The target was the bacterial TrpR-like protein YerC/YecD, with the sequence MESYSSKLRSAEADALFDAILSLRSREECYRFFEDICTIAELKSIAQRWDVACKLDDGVTYQEIAQQLSASTATISRVNRCLSYGAGGYRLLLDRKRENEEGR

The starting binder was an antibody Fv of heavy (HC) and light (LC) variable domains: VH: QVQLVQSGPEVKKPGASVKVSCKASGYTFTRYPISWVRQAPGQGLEWLGWIYAKRGLTNYAQKFQGRVTMTTDTSTSTASMELRSLRSDDTAVYYCARDYGPVIPDTGRIAGSYFDPWGQGTLVTVSS VL: DIQMTQSPVSLSASVGDRVTITCRASQSIGLNLNWYQQKPGRAPKLLIYYASLLATGGPSRFSGRGSETEFSLTISSLQPEDFATYYCQQSFSEPWTFGQGTKLEIK

Backbone model:
């Protein structure tokens, strides 16, 4: 049963996500994302994920900015998505926590 | 397995205080806040506050400000909640629960909290 | 404080029925809505978090949907062990608040 219905759904987005779901390794992820992203885009996406992980660990904005050279604007944006977004960060961060607790 | 085991039932007179303890096991105690929720007989659920041992942070629902104190002992993985100046309408089952939301120190907020698991509950009866 | 209103307050249904319980928030809460099951004499148990994510080990017959102010919990094929009271809870703004509960009775 479908529980989440995005307002951004399109045939183009569905096709992209099907391609992403077909990736089988970290190496294949690097190959695909290096082709589809500029270097700046990929670094920005990776930074946002790292910021989400730090926020999830209770790290302060000041510490995150120092450790990741992230702007306060970036950190605040990620925090808003973590708290009020589509649940994508929560889904993957919860899986990450479960894996770290040996589950 | 993650477990929260609470202290036994209490009977108190009006004006007294009660302290309920909650011992956690099966997970990294300091990584998650503990929330406290109560349920009066035949009634719904009411949140009292949370405590986050990692940063020494608490946040109490305004209704309970001044009457509730939450503490932790990280050496025993135990959270405690003390409710003072008890009244008959404080009669309830008091639950602790692991709070699965991140604590954002800069805002003092748990982002997207949910409770899993819950302790078994502690009945506190306040009667003259 | 954000008020959470559940509907219906109680219902009776037969084993095998599809059952839907609704929850309305007094303001938009995005996806910050959880569902709990509580059996008599027992602690609540998480079923659904973030409106639609099934709790680990939860039965697949439970599903959640909704956003903003209107949410629902559906049991696709009611089982005898589903006799319980169900609570929604918002996690958008402190204090965290719960709906008044929906008691599900099996005919």
């Amino acid at each position: 049963m479908e529980s989440y219905s995005s307002k951004l759904r399109s045939a183009e987005a569905d096709a992209l996500f099907d391609a992403i779901l077909s990736l089988r390794s970290r190496e294949e992820c690097y190959r695909f994302f290096e082709d589809i992203c500029t270097i700046a885009e990929l670094k920005s996406i990776a930074q946002r994920w790292d910021v989400a992980c730090k926020l999830d660990d209770g790290v302060t904005y000041q510490e995150i900015a120092q450790q990741l050279s992230a702007s306060t604007a970036t950190i605040s944006r990620v925090n808003r998505c973590l708290s009020y977004g589509a649940g994508g960060y929560r889904l993957l961060l919860d899986r990450k926590r479960e894996n770290e607790e040996g589950r | 397995q993650v477990q929260l085991v609470q202290s036994g039932p209490e009977v108190k007179k009006p004006g007294a205080s009660v302290k309920v303890s909650c011992k956690a096991s099966g997970y990294t105690f300091t990584r998650y806040p503990i929330s406290w929720v109560r349920q009066a007989p035949g009634q719904g659920l009411e949140w009292l506050g949370w405590i986050y041992a990692k940063r020494g942070l608490t946040n109490y629902a305004q209704k309970f400000q001044g009457r509730v104190t939450m503490t932790t002992d990280t050496s025993t993985s135990t959270a405690s909640m003390e409710l003072r100046s008890l009244r008959s309408d404080d009669t309830a089952v008091y639950y602790c629960a692991r709070d699965y939301g991140p604590v954002i120190p800069d805002t003092g907020r748990i982002a997207g909290s949910y409770f899993d698991p819950w302790g078994q509950g502690t009945l506190v009866t306040v009667s003259s | 404080d954000i008020q959470m209103t559940q509907s219906p307050v109680s219902l009776s249904a037969s084993v095998g029925d599809r059952v839907t319980i609704t929850c309305r928030a007094s303001q938009s809460i995005g996806l910050n809505l959880n569902w709990y099951q509580q059996k008599p004499g027992r602690a609540p148990k998480l079923l659904i978090y973030y409106a639609s994510l099934l709790a680990t080990g939860g039965p697949s017959r439970f599903s959640g949907r909704g956003s903003e102010t209107e949410f629902s919990l559906t049991i696709s094929s009611l089982q005898p062990e589903d006799f319980a009271t169900y609570y929604c809870q918002q996690s958008f703004s402190e204090p965290w608040t719960f709906g008044q509960g929906t008691k599900l009775e099996i005919k």

The site comprised the target's helix and loop residues from L55 to E63, a stretch from N79 to R103, and the N-terminus. HC CDR-H3 reached across its centre, CDR-H1 and CDR-H2 faced the region around D57, and the LC lay against Y4, Y84 and L91. Numbering is sequential along each chain, and residues not marked HC or LC belong to the target. All structures and binding outcomes were computational estimates, and none was measured. Each mutant was compared with the template, the best design up to that point.

The first mutant combined LC Y to V at position 50 with LC S to I at position 52, where the old residues lay against G87 and S3, respectively. It was strongly disfavored by the calculation, and no reliable complex emerged. Valine may have been too short to cover the loop at G87, although either replacement could have been responsible.

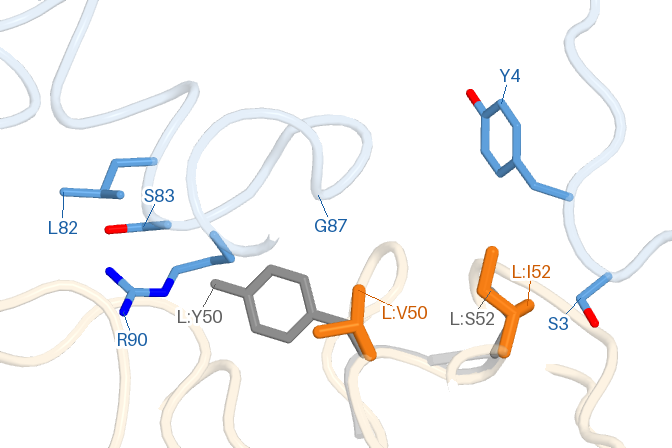
LC Y to V at position 50 and S to I at position 52 on the template's pose, near S3 and G87, with old side chains gray, new ones orange and target residues blue. The close-ups each come from a single predicted structure, whose polar contacts are dashed; the text follows the consensus of the predictions, so the two can differ.

Three HC replacements followed: Y to W at position 52, Y to I at position 100 and P to A at position 102. The old residues had, in that order, grazed D57 and G58, contacted D94 and R97, and rested on D56. The combination was predicted to be advantageous and became the template. HC W52 lay against G58, HC I100 kept the R97 contact, HC A102 stayed on D56, and HC Y114 gained a hydrogen bond to R97. The larger indole may have covered the exposed glycine better, but no single contribution was isolated.

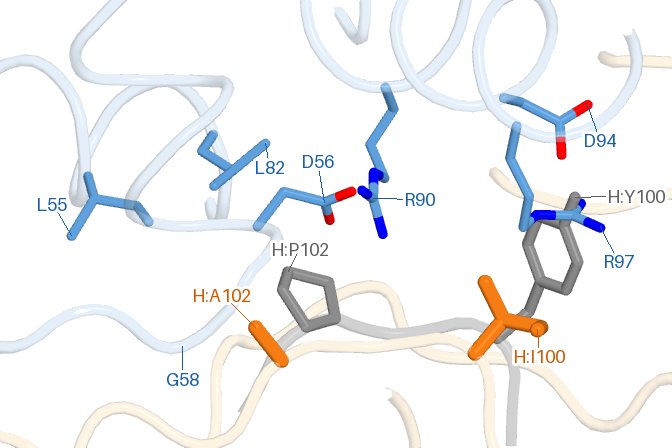
HC P to A at position 102 and Y to I at position 100, near D56, D94 and R97.

The next mutant carried HC A to M at position 102, HC I to A at position 110 and LC S to V at position 52, altering contacts with D56, S83 and, marginally, S3. The calculation disfavored it heavily and found no dependable arrangement. Crowding near D56 and lost packing at S83 were both plausible causes.

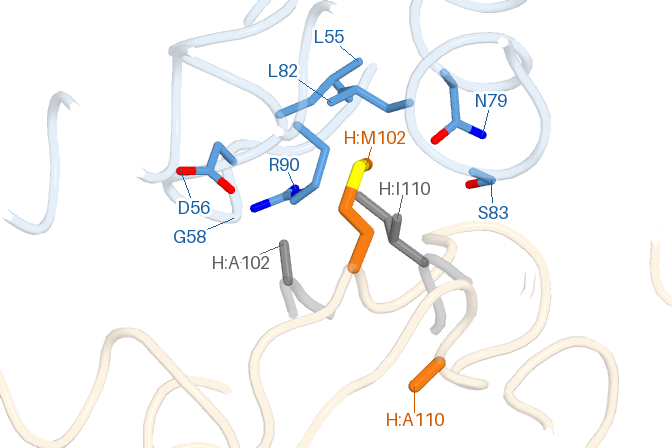
HC A to M at position 102 and I to A at position 110, near D56 and S83.

HC Y to D at position 114 replaced a hydrogen-bonding partner of D94 and R97. This was predicted to be very damaging, leaving the binding mode unresolved. The aspartate probably lacked reach and brought negative charge close to D94.

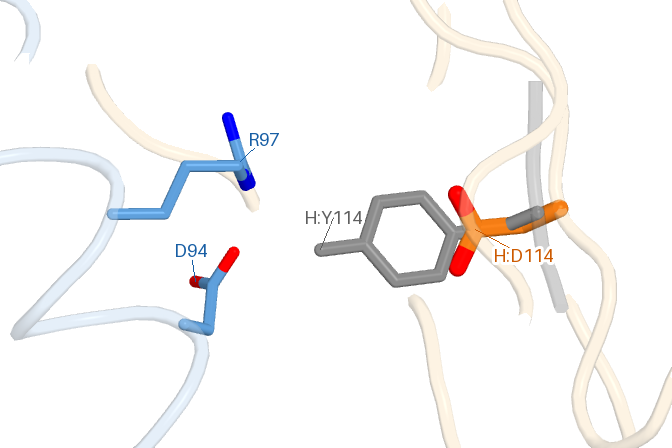
HC Y to D at position 114 on the template's pose, with D94 and R97.

HC V to Y at position 103 enlarged a residue that only brushed G58. The mutant was strongly disfavored and could not be placed with confidence. So slight a contact did not explain the result, though the ring may have clashed or distorted CDR-H3.

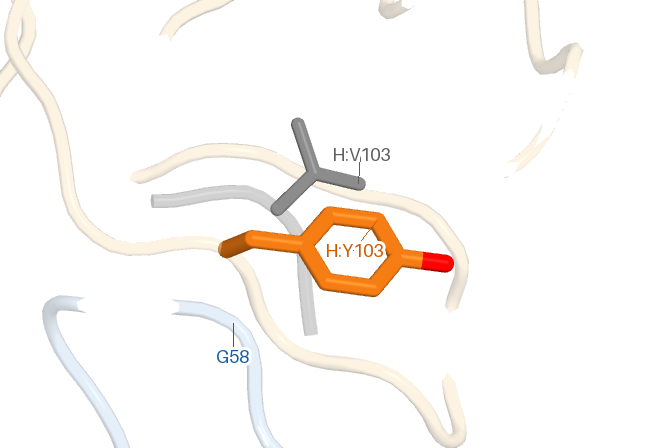
HC V to Y at position 103 on the template's pose, beside G58.

Another mutant joined HC D to I at position 106, LC Y to M at position 49 and LC S to W at position 52. HC D106 had hydrogen-bonded to the Y61 backbone and framework residue LC Y49 to D94, while LC S52 skimmed S3. Severe damage was predicted, with no credible complex. Neither isoleucine nor methionine could reproduce those hydrogen bonds, which offered one explanation.

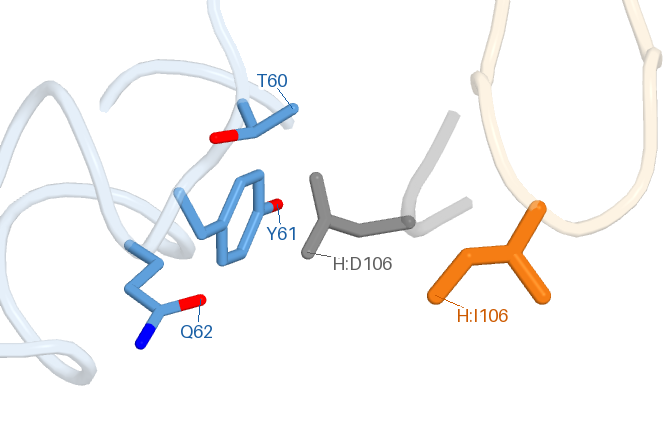
HC D to I at position 106 on the template's pose, near T60 and Y61.

HC Y to H at position 114, the partner of D94 and R97, was then paired with LC L to I at position 53, which rested on L91. The calculation favored this mutant, and it became the template. HC H114 lay against R90, LC I53 retained L91, and HC A111 gained contact with L82. The compact imidazole may have fitted better among the charged side chains, although the pairing left the credit uncertain.

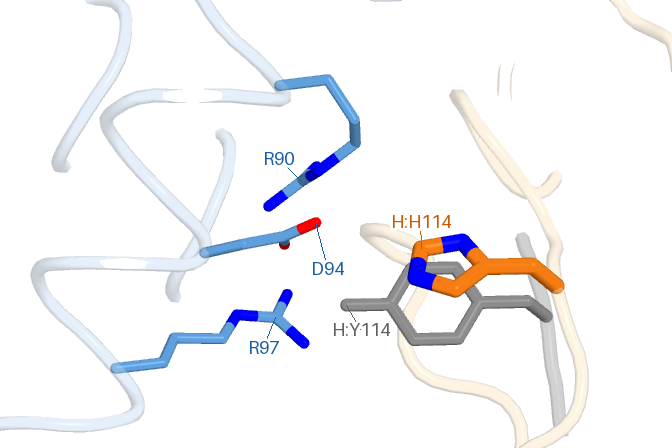
HC Y to H at position 114, with R90, D94 and R97.

The next HC replacements were R to K at position 55, G to E at position 101 and D to G at position 106. HC R55 had bonded to E63 and the G58 backbone, the HC G101 backbone to R97, and HC D106 to the Y61 backbone. Together they were predicted to be highly damaging, and the model gave no trustworthy placement. A weaker polar network or an altered loop shape could have been the cause.

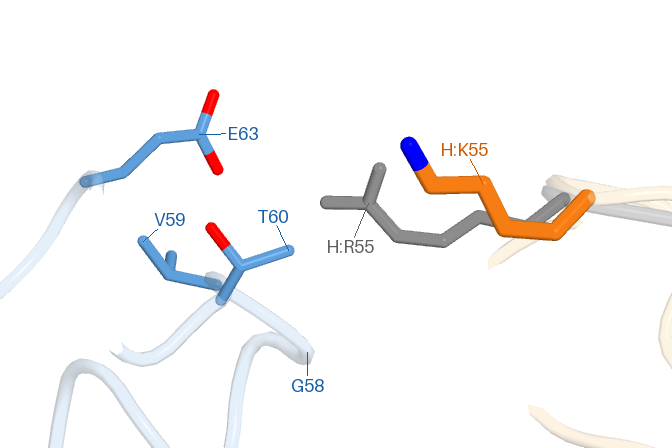
HC R to K at position 55 on the template's pose, near G58 and E63.

HC Y to S at position 32 removed a ring that contacted R97 and hydrogen-bonded to E101. The replacement was predicted to be advantageous and was carried into the template. Serine formed a hydrogen bond to R97, suggesting that a small hydroxyl side chain suited this arginine better than aromatic packing did.

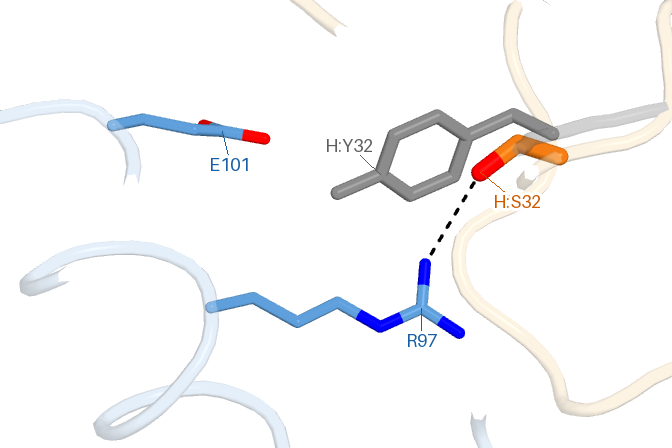
HC Y to S at position 32, with R97 and E101.

HC I to T at position 100 and H to W at position 114 were tested together. The isoleucine had lain against R97, while the histidine touched R90 and by now hydrogen-bonded to D94. The calculation disfavored the pair. HC T100 made backbone hydrogen bonds to R90 and R97, and HC W114 contacted R90 and D94, but its hydrogen bond to D94 was absent and LC Y49 lost contact with R90. The bulky indole may have disturbed this cluster, or the isoleucine's packing may have been missed.

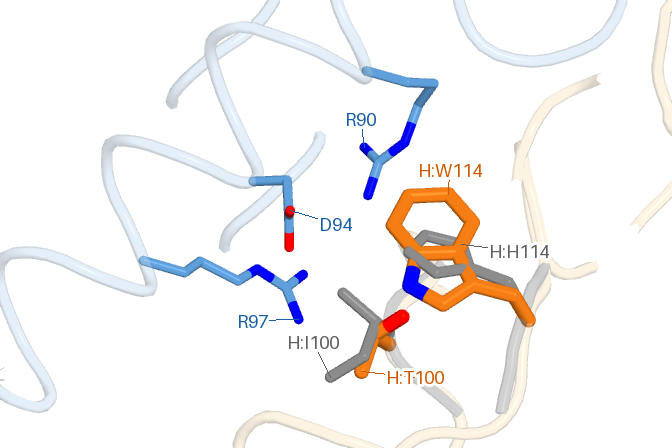
HC I to T at position 100 and H to W at position 114, with R90, D94 and R97.

A further mutant contained HC R to N at position 55, HC A to G at position 102 and LC L to I at position 31. These residues had supplied the E63 salt bridge, the D56 contact and packing against Y4 and A86, respectively. It was strongly disfavored, with no convincing binding mode. Neutral asparagine could not preserve the salt bridge, though the other replacements may also have contributed.

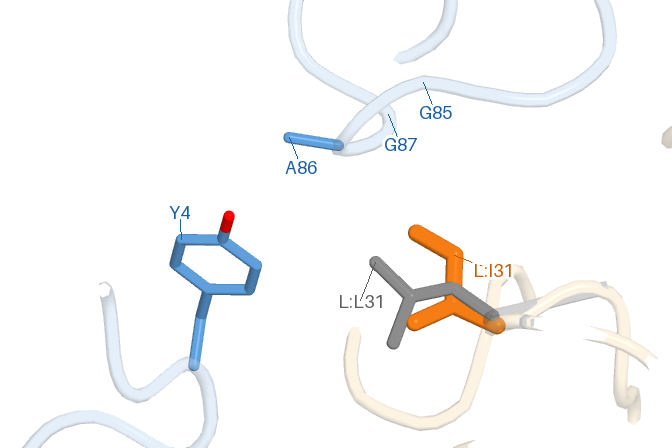
LC L to I at position 31, near Y4 and A86.

HC A to M at position 111 and LC N to Q at position 32 lengthened residues that respectively touched L82 and S83 and hydrogen-bonded to the S83 backbone. This mutant was predicted to be damaging. Both kept their contacts and LC Y50 gained a bond to the S83 backbone, but HC A102 left D56 and LC L31 left Y4. The added length may have pushed neighbouring loops away.

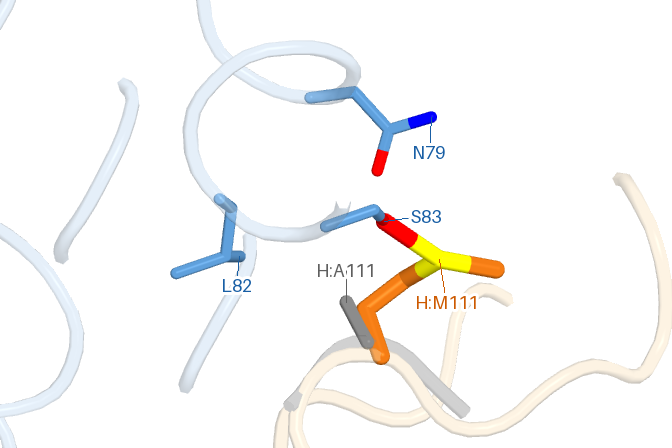
HC A to M at position 111, near L82 and S83.

HC H to Y at position 114 restored the original residue in place of the histidine contacting R90 and D94. The calculation disfavored it sharply. Tyrosine still hydrogen-bonded to D94 but missed R90, while HC R31 lost its salt bridge with D56 and LC Y49 its packing against D94. This isolated the preference for histidine in this template, probably because it engaged both R90 and D94 without displacing its neighbours.

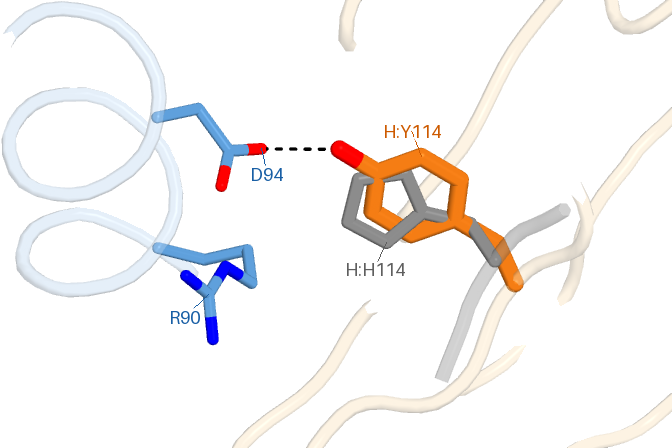
HC H to Y at position 114, with R90 and D94.

HC R to D at position 31 was combined with HC W to K at position 52. The arginine had formed salt bridges with D56, D57 and E100, despite lying near K96 and R97, and the tryptophan had covered G58. The predicted damage was large, and no reliable complex was obtained. Charge reversal beside three acidic residues was a likely cause, but was not separated from loss of the indole.

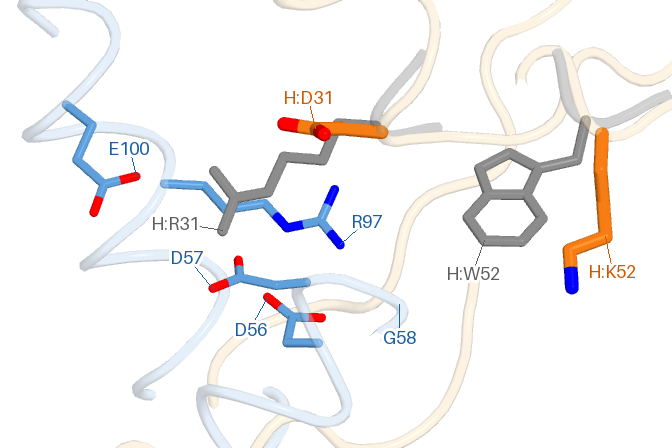
HC R to D at position 31 and W to K at position 52 on the template's pose, near D56, D57, G58 and E100.

LC Y to G at position 49 removed a side chain that lay against R90 and D94 and hydrogen-bonded to the latter. This mutant was heavily disfavored, and its placement remained uncertain. Glycine offered neither ring nor hydroxyl, and may also have loosened the framework.

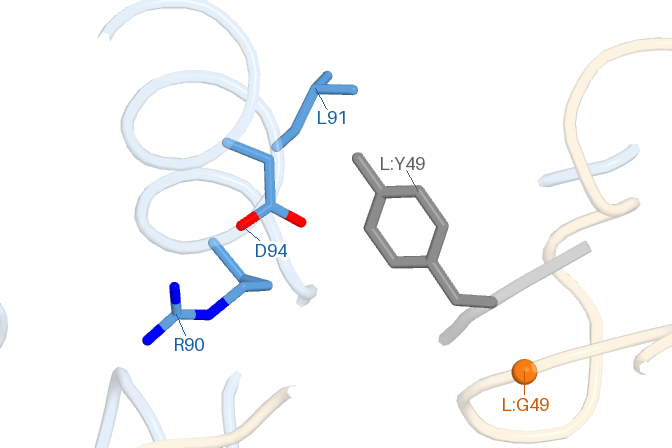
LC Y to G at position 49, near R90 and D94.

The best design carried HC S32, W52, I100, A102 and H114, together with LC I53. It was strongly favored over the starting antibody, although its predicted interface was only moderately confident. Its sequence was VH: QVQLVQSGPEVKKPGASVKVSCKASGYTFTRSPISWVRQAPGQGLEWLGWIWAKRGLTNYAQKFQGRVTMTTDTSTSTASMELRSLRSDDTAVYYCARDIGAVIPDTGRIAGSHFDPWGQGTLVTVSS VL: DIQMTQSPVSLSASVGDRVTITCRASQSIGLNLNWYQQKPGRAPKLLIYYASILATGGPSRFSGRGSETEFSLTISSLQPEDFATYYCQQSFSEPWTFGQGTKLEIK

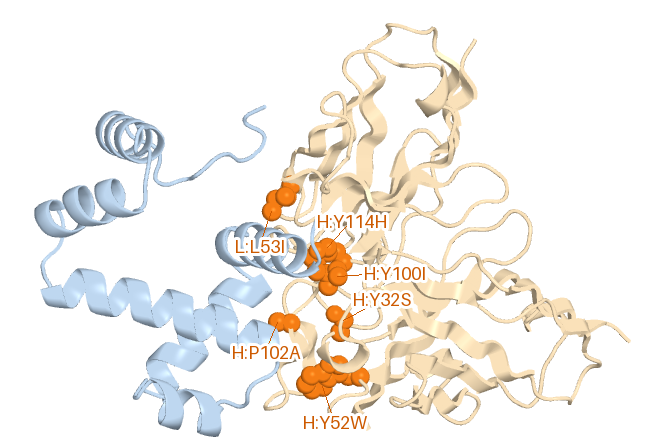
The final complex, with the target pale blue, the binder pale orange and side chains differing from the start as orange spheres.

Overall, the predictions favored a binder that met the target's R90, D94 and R97 with histidine at HC 114, tyrosine at LC 49 and serine at HC 32, and that kept the small valine at HC 103. Each of these preferences was supported by a single replacement. Less directly, they favored arginines at HC 31 and 55 facing the acidic patches, aspartate at HC 106 for the Y61 backbone, aromatic rings at HC 52 and LC 50 over the glycine-containing loops, and compact nonpolar residues at HC 100, 102 and 111 and LC 53. The calculation generally disfavored acidic side chains beside target carboxylates, added bulk within CDR-H3, and mutants that gave up the E63 salt bridge or the hydrogen bond to Y61.